The target is the Transcription regulator PadR N-terminal domain-containing protein from Planctomycetota bacterium.

Target sequence: MNLQPLVLALLEGGPLYGYLIAQRARKKAGLKWEEGTLYPLLHKMERGGLVRSEWREAPGERRRKYYALTRSGHAALAGARTDWREQVKAVSRILLGGRHADAR

Starting minibinder: SKRKKRRKKIKILIKIIEKLIKEYGLEDDFMDVLDGAADMAAEDDEEQDEKALKFLIYILKKILKKIFN

All structures and binding outcomes here come from computation, and none has been measured.

The first step, A38W+D39M+M40Y, is predicted to reduce affinity. In the parent, the best design so far, binder Asp39 forms salt bridges with target Arg62 and Arg64, which methionine cannot replace. Binder Met40 rests against target Tyr19 and Glu35, and Ala38 grazes Arg62. Lost charge pairing or added bulk could be responsible, but the variant has no reliable modelled placement to inspect.

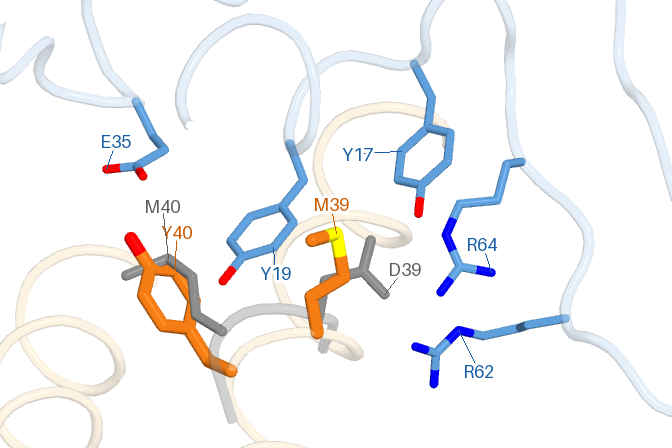
D39M and M40Y overlaid on the parent's pose near target Tyr19, Glu35, Arg62 and Arg64, with old side chains gray, new ones orange and target residues blue. Dashes in these pictures mark polar contacts in a single prediction; only those that persist from model to model count as bonds in the text.

For V33Y+Y58F, the computed verdict is a loss. Binder Val33 lies against target Tyr39, and binder Tyr58 hydrogen-bonds to the backbone of target Gly36. Phenylalanine lacks the hydroxyl for that bond, but the variant's placement is uncertain and the cause remains open.

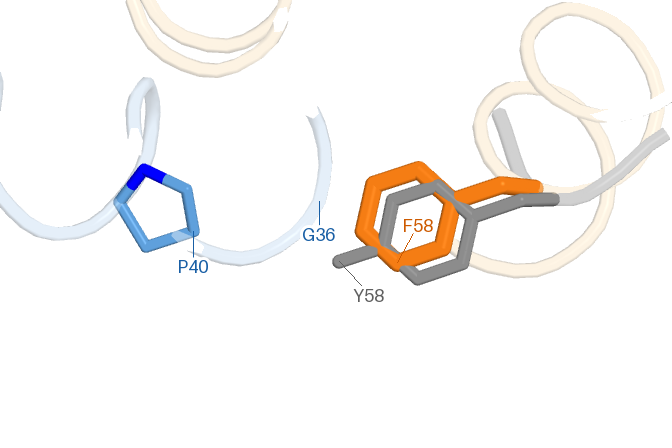
Y58F overlaid on the parent's pose beside target Gly36 and Pro40.

The D32Q+D39E variant is a weaker predicted binder than the parent. Binder Asp32 hydrogen-bonds to target His43 and Tyr67 while touching Tyr39 and Lys65. Both swaps lengthen a side chain, so reach may matter even where charge is kept, as at binder position 39.

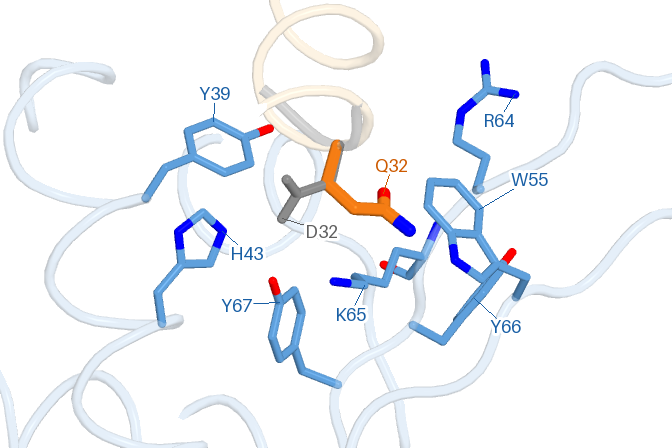
D32Q overlaid on the parent's pose among target Tyr39, His43, Lys65 and Tyr67.

With D35E+M40I+E43M, modelled binding deteriorates. Binder Asp35 only brushes target Trp55 and Arg62 through Arg64. The other swaps flank target Tyr19, replacing the binder's flexible Met40 with a branched residue and removing Glu43's hydrogen bond. Any of the three could contribute.

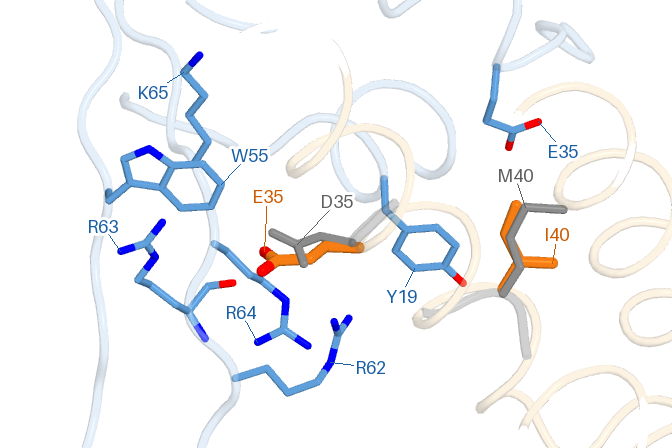
D35E and M40I near target Tyr19, Glu35, Trp55 and Arg62.

D28L+M31V is also expected to lower affinity. Binder Asp28 has only glancing contact with target His43 and Lys65, whereas Met31 leans on target Trp55. Valine may be too short to reach that ring.

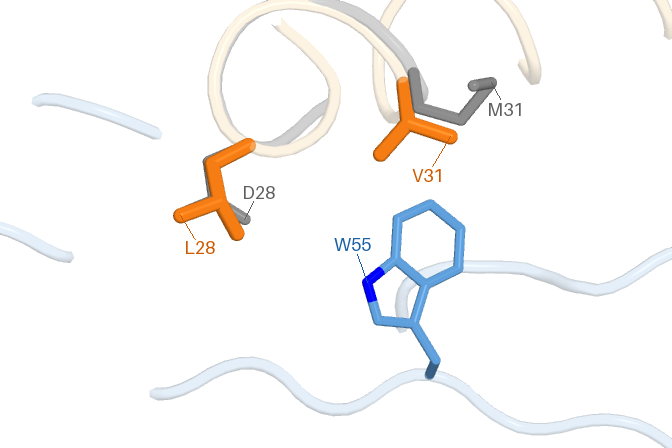
M31V and D28L overlaid on the parent's pose, with target Trp55.

The computed verdict on A38I+E43Q+K51E is a gain. Binder Ile38 packs against target Arg62, which alanine hardly reached, and Gln43 rests on target Tyr19 in place of the former hydrogen bond. Binder Glu51 makes no steady contact, but nearby Glu47 gains a salt bridge to target Lys32. Fuller packing and the removal of a positive charge near that lysine may both help. This variant becomes the parent.

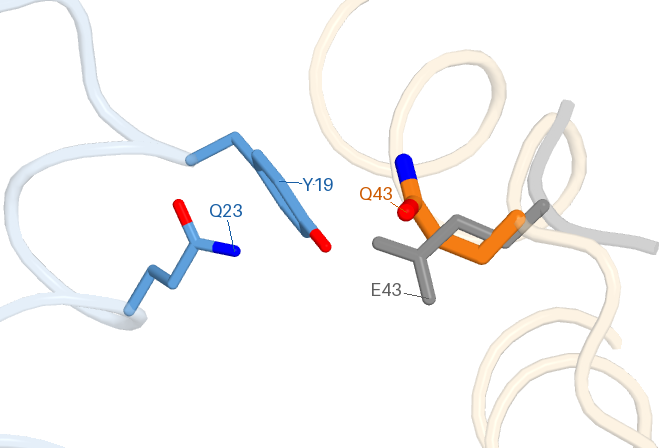
E43Q beside target Tyr19 and Gln23.

Set against this new parent, M31E+I38L+Q48V is predicted to bind far more weakly. It puts a charge where binder Met31 meets target Trp55, reshapes the side chain against target Arg62, and makes binder position 48 nonpolar at the fringe of target Tyr19. No dependable pose emerges to separate these effects.

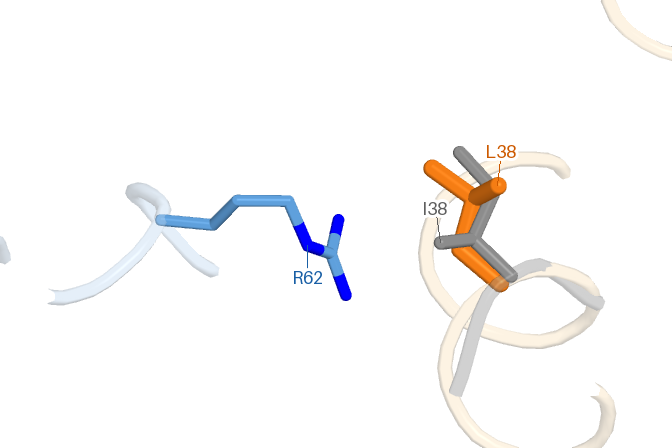
I38L overlaid on the parent's pose next to target Arg62.

With D28E+Q43L, modelled binding falls sharply. Binder Asp28 only skims target Lys65 and keeps its charge in the swap, while Gln43 loses its amide beside target Tyr19. Together with the earlier methionine variant, this suggests a preference for polarity at binder position 43.

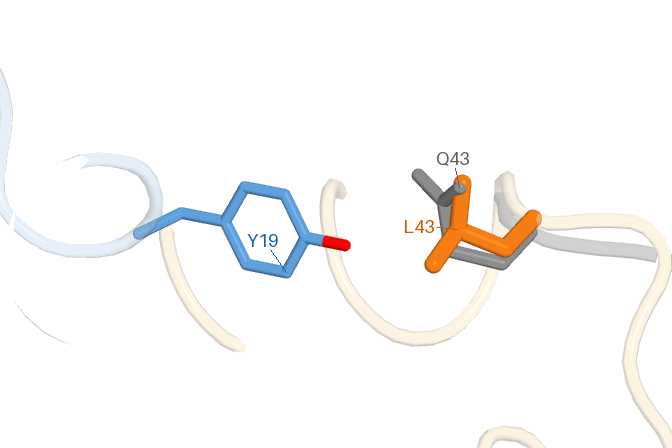
Q43L beside target Tyr19.

V33L+D35E+F55L is predicted to be strongly affinity-reducing. In this parent, binder Asp35 forms a salt bridge with target Arg62, which a longer acid may misalign. Binder Val33 and Phe55 both touch target Tyr39, and Phe55 also covers target Glu35. Leucine may be a poor substitute for that broad, flat ring.

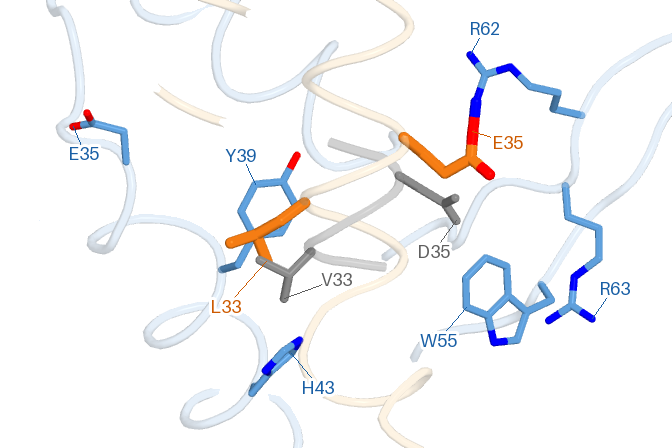
D35E and V33L near target Tyr39, His43, Trp55 and Arg62.

For M31F+D32T, the computed verdict is a large loss. Phenylalanine is stiffer than the binder methionine that fits against target Trp55. Threonine is uncharged and branched, and probably cannot reproduce binder Asp32's hydrogen bonds to target His43 and Tyr67.

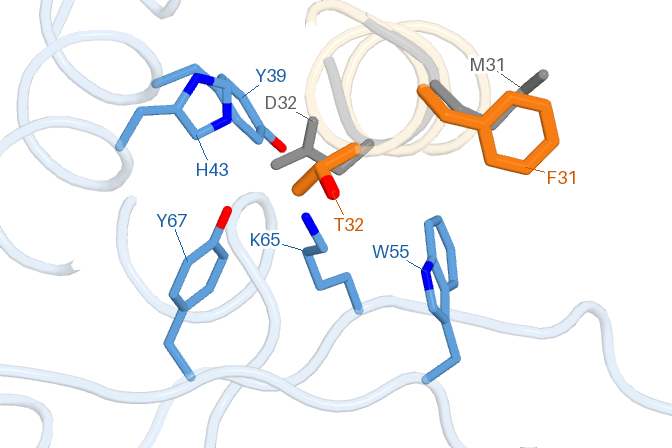
D32T and M31F overlaid on the parent's pose near target His43, Trp55, Lys65 and Tyr67.

The D28S+F55Y variant is a much weaker predicted binder than the parent. Serine removes a negative charge near target Lys65, and tyrosine adds a hydroxyl to the binder ring lying against target Glu35 and Tyr39. Since leucine there also accompanied a loss, the site may favor phenylalanine's particular shape.

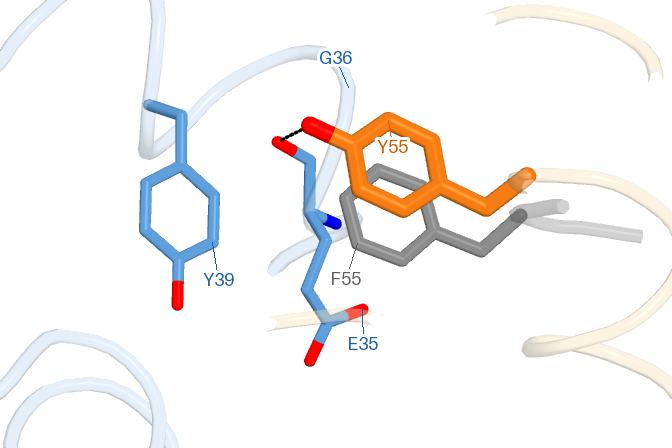
F55Y beside target Glu35, Gly36 and Tyr39.

With D39Q+Q43W, expected binding deteriorates greatly. Neutral glutamine gives up binder Asp39's salt bridges to target Arg62 and Arg64, and tryptophan brings a large ring to the spot where binder Gln43 meets target Tyr19. Methionine, glutamate and glutamine at binder position 39 all appear in losses, suggesting that both charge and short reach matter.

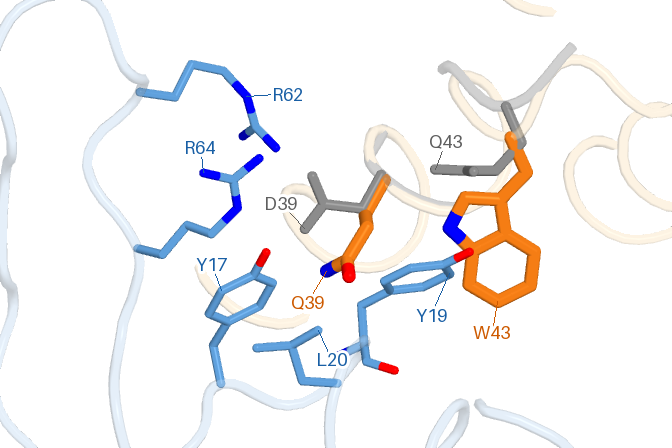
D39Q and Q43W overlaid on the parent's pose near target Tyr19, Arg62 and Arg64.

D29V+D35E is predicted to cut affinity steeply. Binder Asp29 has only a marginal contact with target His43, so lengthening Asp35, a partner of target Arg62, is again a suspect. Valine is also a modest helix former and could unsettle the binder's second helix.

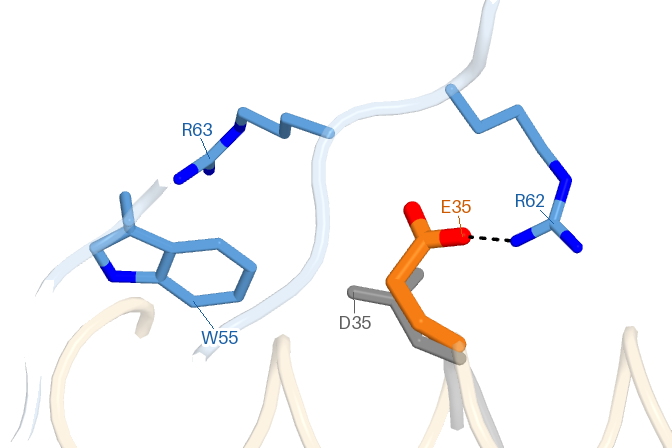
D35E near target Trp55, Arg62 and Arg63.

The computed verdict on D28A+I38W is a heavy loss. Alanine drops the binder's slight contact with target Lys65, and tryptophan replaces the compact Ile38 against target Arg62. Tryptophan can stack on arginine, but neither variant carrying it here settles into a trustworthy pose, perhaps because the ring fits poorly.

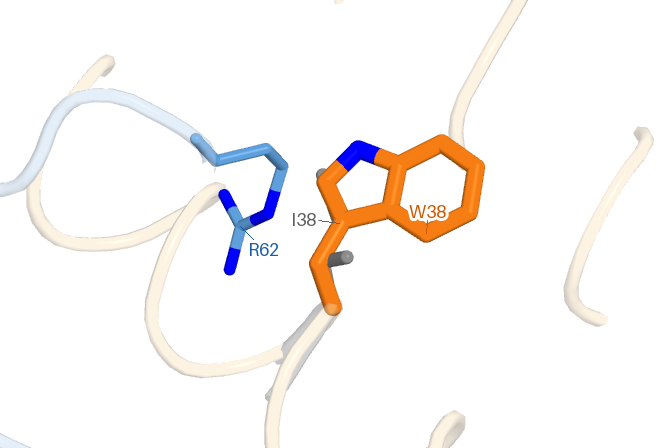
I38W overlaid on the parent's pose next to target Arg62.

Compared with the parent, I14L+D35Q+E50D is modelled as a far weaker binder. Binder Ile14 and Glu50 have no steady target contact, so the clearest change is the loss of Asp35's salt bridge to target Arg62. Effects on the binder's fold remain possible.

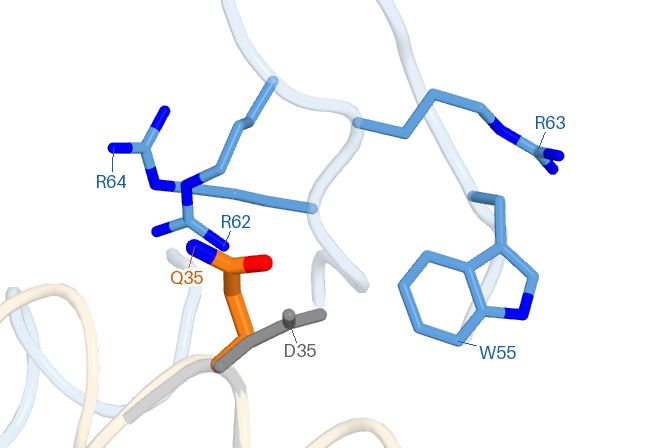
D35Q near target Trp55, Arg62, Arg63 and Arg64.

With K9I+V33Q+E51D, predicted binding improves greatly. Binder Asp51 forms a salt bridge with target Lys32 that the longer glutamate did not. Binder Gln33 keeps valine's contact with target Tyr39, and Ile9, like the lysine before it, makes no lasting target contact. Elsewhere, binder Glu47 gains a salt bridge to target Arg26, and Gln48 a hydrogen bond to target Tyr19. This polar network plausibly explains the gain, though no single swap can be credited. All three carry forward into the parent.

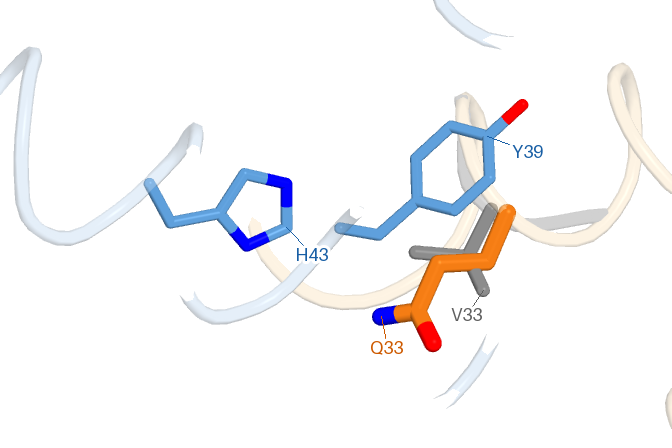
V33Q beside target Tyr39 and His43.

Q33Y+Y58F is predicted to be strongly affinity-enhancing, and both swaps are kept. Binder Tyr33 spreads across target Tyr39, Pro40 and His43, where glutamine touched only Tyr39. Binder Phe58 gives up the backbone hydrogen bond but packs against both Gly36 and Pro40 of the target. Binder Lys54 gains a salt bridge to target Glu34, while Asp32 loses contact with target Tyr39. The same two residues lowered predicted affinity in the starting design, so their value apparently depends on the intervening swaps, which may steady the pose enough for the rings to fit.

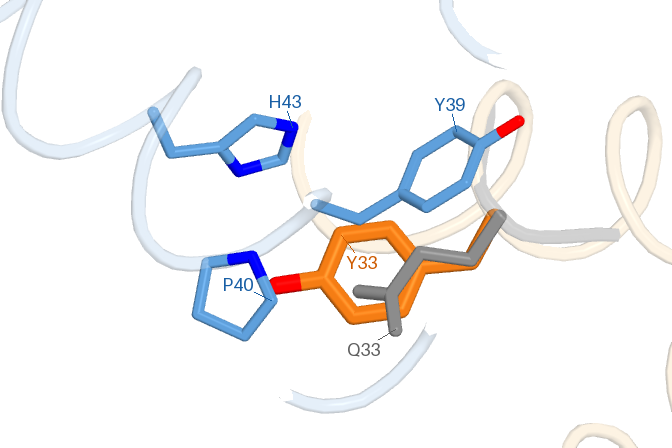
Q33Y against target Tyr39, Pro40 and His43.

This last variant is the best overall, with a confidently modelled interface and far stronger predicted binding than the start. It carries K9I+V33Y+A38I+E43Q+K51D+Y58F.

Final sequence: SKRKKRRKIIKILIKIIEKLIKEYGLEDDFMDYLDGAIDMAAQDDEEQDEDALKFLIFILKKILKKIFN

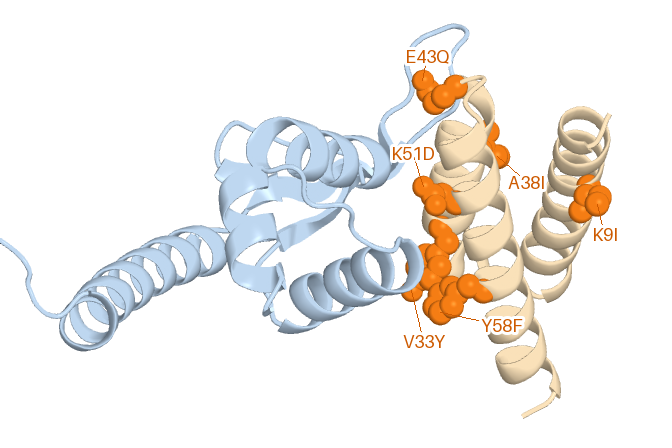
The final complex, with the target pale blue, the binder pale orange and the side chains that differ from the start as orange spheres.

The predictions favor a binder whose second and third helices combine close packing with well-placed acids. Short acids suit binder positions 32, 35 and 39: Asp32 hydrogen-bonds to target His43 and Tyr67, Asp35 pairs with target Arg62, and Asp39 with both Arg62 and Arg64. On the third helix, binder Glu47 and Asp51 meet target Lys32, with Glu47 also reaching Arg26, while binder Lys54 complements target Glu34.

Once these polar contacts are present, the predictions favor aromatic binder residues, Tyr33, Phe55 and Phe58, over the target helix bearing Gly36, Tyr39 and Pro40. They also favor flexible Met31 against target Trp55, compact Ile38 against target Arg62, and Met40, Gln43 and Gln48 around target Tyr19.

The changes to avoid are lengthening or neutralizing the aspartates on the second helix, replacing binder Met31, Met40 or Phe55, placing tryptophan at binder position 38, and making position 43 hydrophobic. Each caution rests on swaps made in combination, and a combination disfavored in one parent can be favored in another.